# Fitting a two-helix minibinder to a deazaflavin-dependent oxidoreductase

The surface this binder covers runs from an arginine-rich helix, across a helix studded with aromatic side chains, to a loop that mixes greasy residues with more arginines. It belongs to a nitroreductase family deazaflavin-dependent oxidoreductase from Actinomycetota. The binder, 68 residues long, lays two helices across it.

Target sequence: MDRAGRGWVERRAQALRRHYAGGRADAFARRAARFWAALHGTWLTPRRWVTLEVPGRRTGKATRFPLVMADVDGRWYLVSMLGECAWVWNVRAADGRAVLRHGRPRPVRLVEVPVAERAPMVRRLVQIAPGARPHVRVDRHEPVEAFEEIAADHPVFRVLPADA

Starting binder: MRRRRRRLLRRKMAIPTLLFAAFFGSQVREMYKDSDSPEDRERNRFFLIDQLEQFIEMMKDLEDDYSQ

The two are predicted to dock like this:
């Protein structure tokens, strides 16, 4: 990687971190977030773009999270790029019972993947979802073995039909 | 790709493309209204590049949905 390409990559990464890391109002970022949120999980977007619906662990009220599914060996997975966050705890509290919406709701069973098996799914998410990259320390070009080091930080759930 | 699948793909991609074009155009217009400093302009350019990349990735994923 040449010095000019590295410098540009670092400046871009810094600019993106300012847009998203602080959570502060930036009119451009806020408009973009609203646009993509309105589309996400509708029939107009790819089938891997889903809205996870699951009861809140504490409140029992429905919660919704926009997620992108990772495909590994013909199987579908949800990967948490933010680690042990709210939707992960909600799914665990619901014993993996949830709904994935892509236009229409689809009842599913989410089965947590053991740490030793997570690396391929974390890697796949980083490959297909550019928005995941700032949250995952291993570069998408690294071999799957490099993702084993961070696997414990990123819960993974296999997506199964609700009646499976 | 079969002719029928190509027609369905074109129809499925048309609406999101029009919506993105309207959104992106509005963002570009706002950028030129409010540009103040070299740092702000550079930040806004990277932001626009990221939105284009997100759109391109969405279109690739839509195409993959019809390649099976």
């Amino acid at each position: 990687m040449d010095r000019a390409g590295r410098g540009w990559v670092e400046r871009r990464a810094q600019a993106l971190r300012r847009h998203y890391a602080g959570g502060r109002a930036d009119a451009f970022a806020r408009r973009a977030a609203r646009f993509w949120a309105a589309l996400h999980g509708t029939w107009l977007t790819p089938r891997r773009w889903v809205t996870l619906e699951v009861p809140g662990r504490r409140t029992g009220k429905a919660t919704r999270f926009p997620l992108v599914m990772a495909d590994v060996d013909g199987r579908w997975y949800l990967v948490s790029m933010l680690g042990e966050c709210a939707w992960v705890w909600n799914v665990r509290a619901a014993d993996g019972r949830a709904v994935l919406r892509h236009g229409r709701p689809r009842p599913v069973r989410l089965v947590e993947v053991p740490v030793a098996e997570r690396a391929p799914m974390v890697r796949r998410l980083v490959q297909i979802a550019p928005g995941a990259r700032p949250h995952v320390r291993v570069d998408r070009h690294e071999p799957v073995e490099a993702f084993e080091e961070i696997a414990a930080d990123h819960p993974v759930f296999r997506v199964l039909p609700a009646d499976a | 790709m079969r002719r029928r699948r190509r027609r369905l793909l074109r129809r499925k991609m048309a609406i999101p493309t029009l919506l993105f074009a309207a959104f992106f155009g509005s963002q570009v217009r706002e950028m030129y209204k409010d540009s103040d400093s070299p740092e702000d302009r550079e930040r806004n350019r990277f932001f626009l590049i990221d939105q284009l990349e997100q759109f391109i990735e969405m279109m690739k994923d839509l195409e993959d949905d019809y390649s099976q």

Each variant adds substitutions to the best design so far, and substitutions always refer to the binder. Every structure and binding effect here is a computer prediction, with nothing measured in the lab.

## The aromatic helix and the loop beyond it

With E30L+N44F, the modelled interface stays about the same. Binder E30 already touches target F28, and leucine keeps that contact while adding target R31. The phenylalanine at 44 reaches target H19 and F28, where asparagine had no consistent partner. The extra contact brings no clear benefit, so the starting design stays.

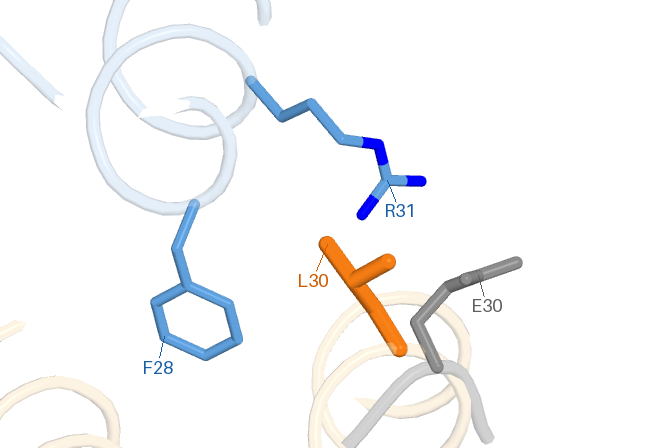
E30L beside target F28 and R31, with the old side chain in gray, the new one in orange and target residues in blue. Throughout, dashed lines are the polar contacts of just the one model drawn; only those that persist from model to model count as bonds in the text.

L19V+M58Y makes the modelled interface deteriorate sharply. Valine rests against target F35, which leucine only grazed. Tyrosine keeps the methionine's contacts with target W36, P46 and W49, adds T45 and hydrogen-bonds to the L44 backbone. Meanwhile, binder P16 and L62 lose target L44 and T45, respectively. The fit along the loop may be disturbed, but the contacts do not explain so large a drop, and neither substitution can be singled out.

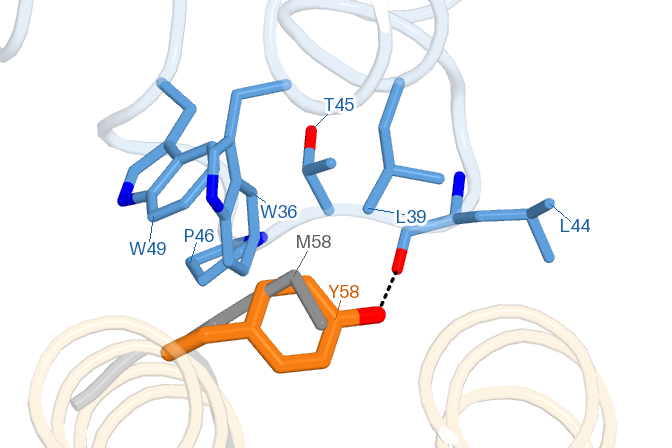
M58Y among target W36, L39, L44, T45, P46 and W49.

K12V+M58W+D61E leaves the modelled interface essentially level. Tryptophan extends the methionine's reach to target F35, L39, L44 and T45, and the longer acid at 61 forms a salt bridge with target R48. Valine, however, cannot make the lysine's hydrogen bond to the target W43 backbone. Gains and losses may cancel, and bulk at 58 seems unlikely to be the whole reason for the previous result.

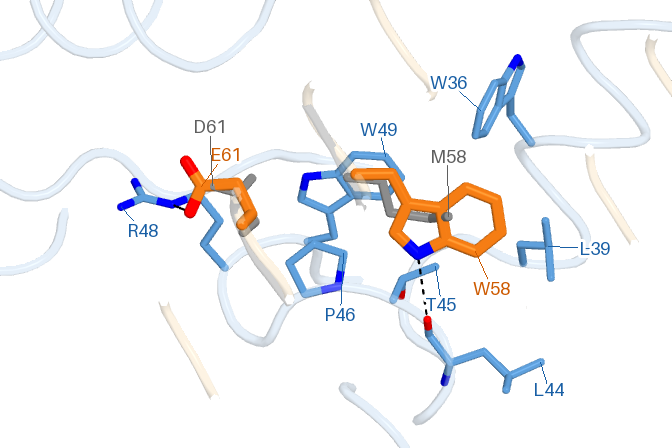
M58W+D61E with target W36, L39, L44, T45, P46, R48 and W49.

## Along the arginine-rich helix

For E30R+R43V+Q68N, the modelled interface shows little change. Arginine at 30 gives up target F28 and sits near target R31, placing like charges together. Valine at 43 keeps the contact with target H19 and adds A15, while position 68 remains unengaged.

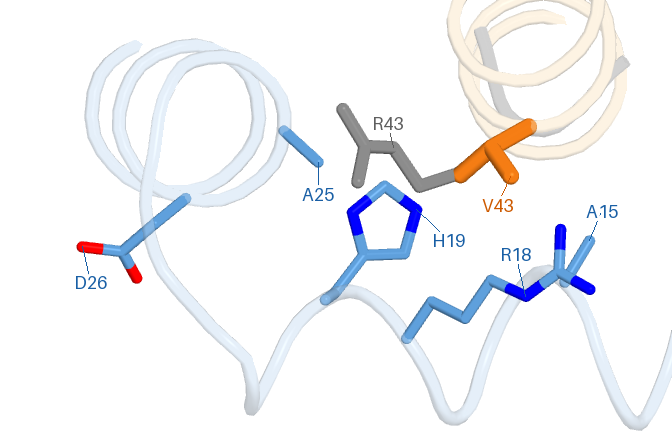
R43V near target A15, R18, H19, A25 and D26.

The modelled interface also holds steady with D50I+E53Y. Both original acids form salt bridges with target R12, whereas isoleucine meets target A13 and tyrosine meets target P130. Binder E42 loses its salt bridge to target R11 as well. These charge pairs appear replaceable, perhaps because exposed salt bridges compete with water and new nonpolar contacts compensate.

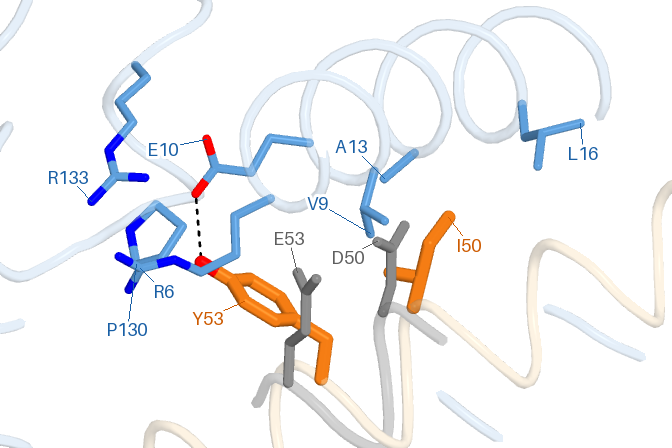
D50I+E53Y with target R6, V9, E10, A13, L16, P130 and R133.

## The loop from W43 to R48

Under F55Y+L62I+D65H, the modelled interface deteriorates severely. Beforehand, binder F55 skims target W36, L62 lies against target T45 and P46, and D65 hydrogen-bonds with target R47. The variant cannot be placed reliably on the target, so its new contacts are unknown. Removing an acid beside an arginine, or putting a beta-branched residue in the helix, could contribute, but both ideas are conjecture.

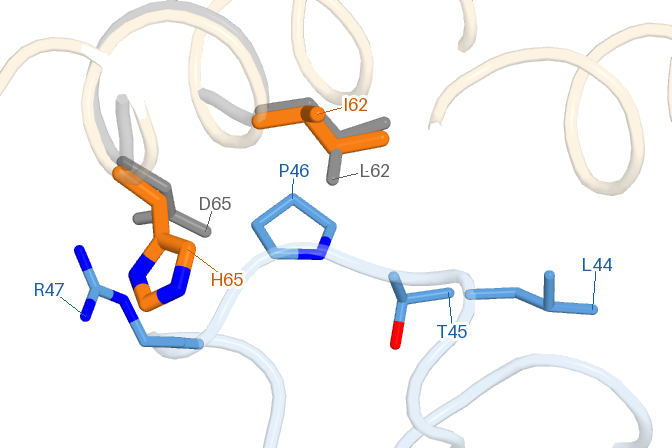
L62I+D65H laid onto the earlier design's pose, beside target L44, T45, P46 and R47.

I15Y+D65Q makes no appreciable difference to the modelled interface. Tyrosine takes over the isoleucine's contact with target L44, and glutamine still hydrogen-bonds to the target R47 backbone. This suggests that position 65 can do without a negative charge when a suitable polar group remains.

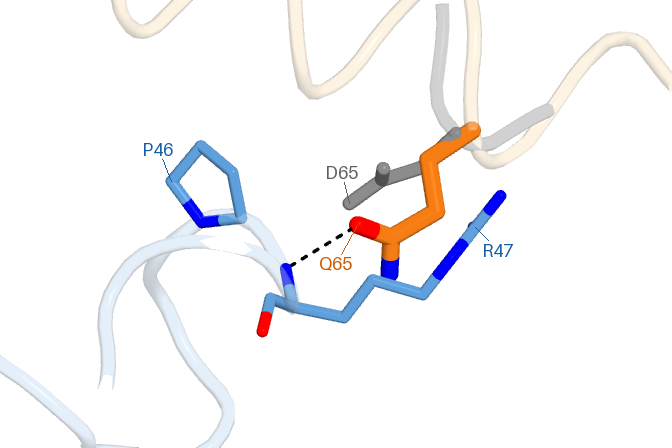
D65Q next to target P46 and R47.

## From the target's first helix to L39 and L44

E30F+F46L+D50T leaves the modelled interface much as it was. Phenylalanine at 30 spreads from target F28 onto A27 and R31. At 46, a ring that covered target W8, R11, R12 and A15 becomes a leucine that only brushes A15. Threonine at 50 keeps target L16 but drops the R12 salt bridge. The added coverage at 30 may offset these losses.

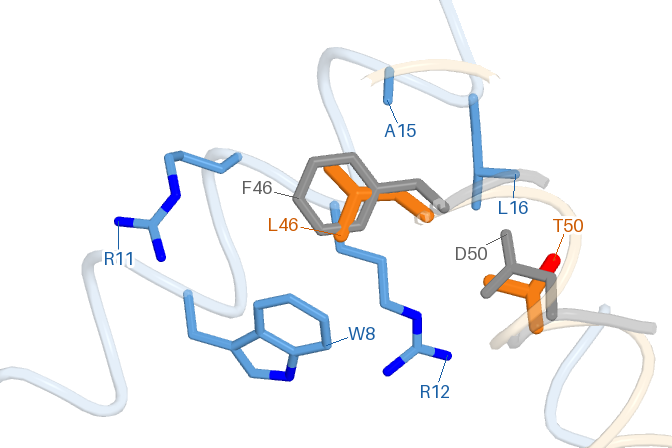
F46L+D50T facing target W8, R11, R12, A15 and L16.

With R11F+P16L, the modelled interface improves. Binder P16 touched target L44, and leucine spans both L39 and L44, while binder K12 also settles against L44. Leucine suits this greasy patch, and replacing a proline should favor a regular helix. Position 11 has no stable target contact before or after, making P16L the likelier cause, though it is not tested alone. Both substitutions are carried forward.

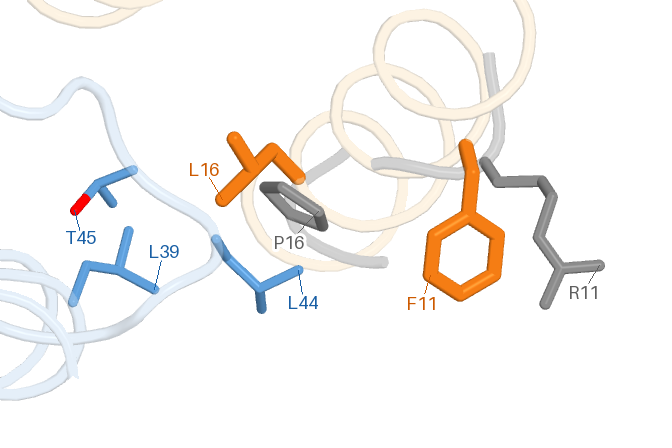
R11F+P16L shown with target L39, L44 and T45.

## Around H19 and F28

On this new background, D40S+N44F+D50L produces no real change in the modelled interface. Position 40 stays out of contact. Binder N44 now touches target F28, and phenylalanine adds R24 and A25. Leucine at 50 finds target P130, where the aspartate only skirted R12 and L16. In a possible trade-off, binder R43 and F46 lose contacts along the target's first helix.

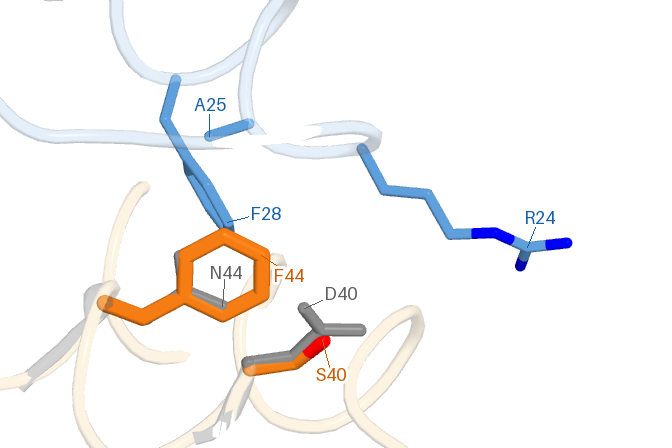
D40S+N44F with target R24, A25 and F28.

L19A+N44F also keeps the modelled interface level. Alanine, like the leucine before it, makes only glancing contact with target F35 and L39, so a large side chain at 19 seems dispensable. Phenylalanine at 44 adds target H19 to F28, while binder I15 slips off target L44 and binder D61 swaps its salt bridge with target R48 for a hydrogen bond to W49.

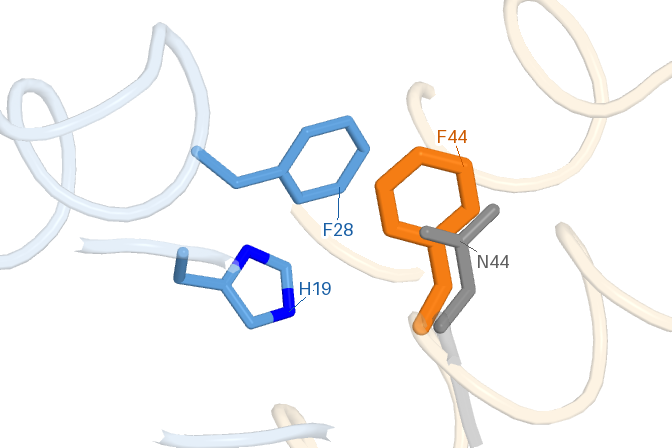
N44F beside target H19 and F28.

The modelled interface neither improves nor deteriorates with S26D+R43Q+F47V. Aspartate loses the serine's hydrogen bonds to target R31. Valine retains target H19 and F28 but falls short of L16, A29 and A32. Glutamine at 43 turns a like-charge encounter with target R18 into a hydrogen bond, which may repay those losses.

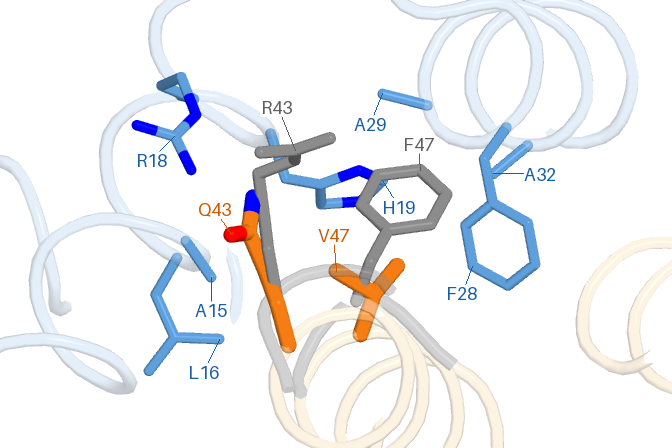
R43Q+F47V among target A15, L16, R18, H19, F28, A29 and A32.

## Polar contacts at R12, R31 and R47

After D50E+E53N+D65E, the modelled interface is about where it was. The salt bridge to target R12 passes from position 53 to the lengthened acid at 50, which also hydrogen-bonds to the target G131 backbone. Glutamate at 65 reproduces the aspartate's hydrogen bond and salt bridge with target R47. The chemistry is largely conserved, which fits the result.

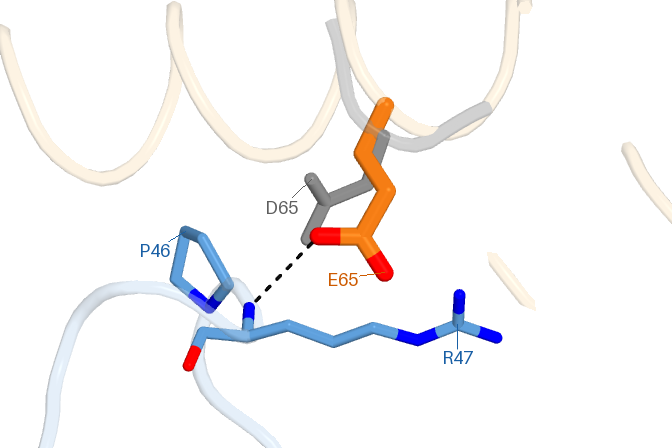
D65E alongside target P46 and R47.

Q27L+D34T+N44F has little net effect on the modelled interface. Binder Q27 hydrogen-bonds to target R31 and the F28 backbone, and leucine substitutes nonpolar contact with the same residues. Position 34 remains at the fringe of target F28. Phenylalanine at 44 again reaches target H19 without an evident reward.

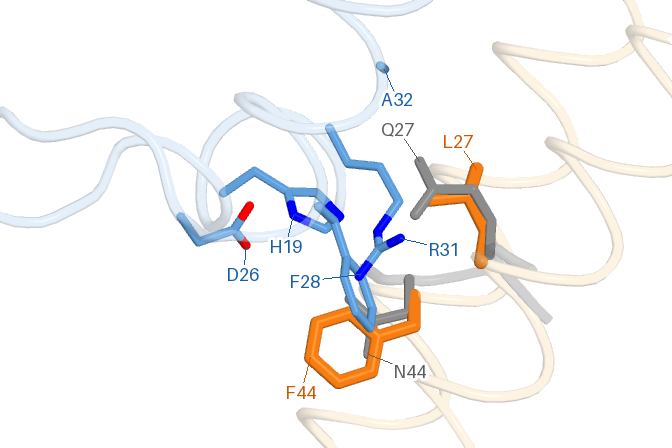
Q27L+N44F with target H19, D26, F28, R31 and A32.

## The tryptophans and the P130 patch

L8I+E30L+E57Q improves the modelled interface. Isoleucine at 8 engages target W43, where leucine had no lasting contact, and binder F11 joins it. Glutamine at 57 keeps target P130 and adds I128, and a neutral side chain may suit those nonpolar neighbors better than an acid. Leucine at 30 still touches target F28 and R31 but gives up the R31 salt bridge. E30L brought no gain when paired with N44F, which hints at the other substitutions without isolating either. This variant becomes the best design so far.

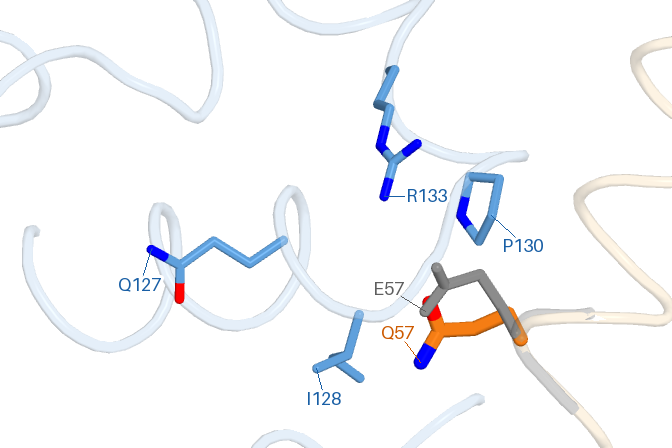
E57Q near target Q127, I128, P130 and R133.

Adding D50H+Q54I leaves the modelled interface roughly unchanged. Histidine keeps target L16 and exchanges the R12 salt bridge for contact with P130 and P134. Isoleucine holds the glutamine's place against target W36 and W49 and extends to P130 and G131. Trading a charge pair for more packing again appears to break even.

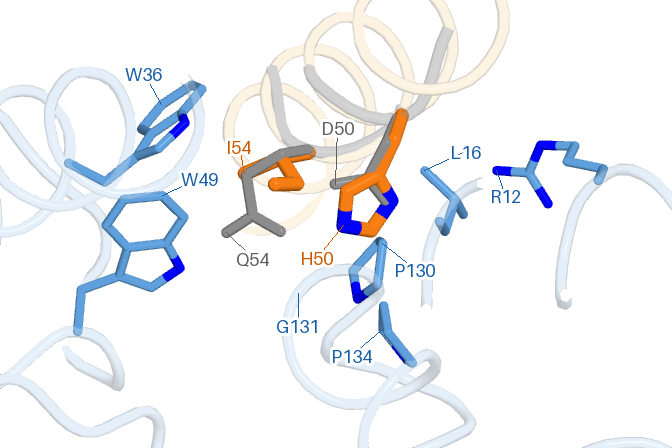
D50H+Q54I among target R12, L16, W36, W49, P130, G131 and P134.

With L19N+F20M, the modelled interface deteriorates. Asparagine retains little of the leucine's contact with target F35. Methionine still meets target F35 and W36, but offers a flexible chain in place of a flat ring. Since alanine was tolerated at 19 earlier, lost size there is an unlikely explanation by itself. A polar amide beside a greasy surface, the missing ring at 20, or both may be responsible.

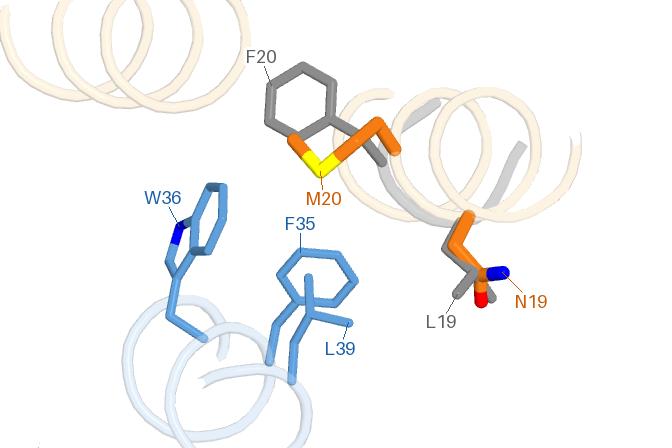
L19N+F20M against target F35, W36 and L39.

Q27L+N44F+Q54I gives a modelled interface on a par with the best design so far. Leucine at 27 loses the hydrogen bond to the target F28 backbone and gains contact with R31. Phenylalanine settles on target H19 and F28, and isoleucine adds target P130 to W36 and W49. Binder L30 and D34 lose target R31 and F28, respectively, so contact may simply be redistributed.

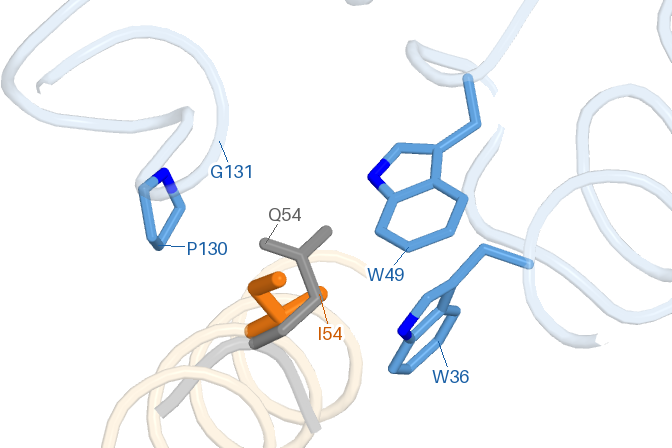
Q54I with target W36, W49, P130 and G131.

## The whole interface

The best design overall carries L8I+R11F+P16L+E30L+E57Q. Its modelled interface improves on that of the starting binder and is predicted with confidence.

Final binder: MRRRRRRILRFKMAILTLLFAAFFGSQVRLMYKDSDSPEDRERNRFFLIDQLEQFIQMMKDLEDDYSQ

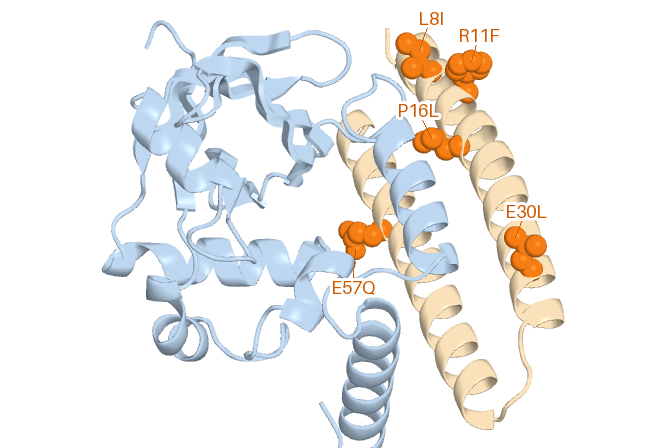
The final complex, with the target in pale blue, the binder in pale orange and side chains that differ from the start as orange spheres.

The predictions favor a largely hydrophobic face on the binder's first helix. I8 and F11 meet target W43, I15 and L16 cover the patch around target L44, and the rings of F20 and F23 lie against the region of target F35 and W36. Binder Q27, L30 and M31 surround target F28.

On the second helix, binder F46 and F47 provide broad contact, though smaller nonpolar residues are tolerated in the combinations tried. Binder Q51 hydrogen-bonds to target W36, and neutral Q57 sits by target I128 and P130. At the loop, the predictions favor keeping nonpolar M58 and L62 against target P46, with an acid or amide at 65 to hydrogen-bond to target R47.

The combinations to avoid, on predicted grounds, are L19V+M58Y, F55Y+L62I+D65H and L19N+F20M, all of which alter residues facing target F35, W36 or the adjoining loop. Salt bridges to target R12 look negotiable, and no variant with a ring at binder position 44 comes out ahead. The predictions favor extending nonpolar coverage around target L39, W43 and L44 while preserving the aromatic contacts beside them.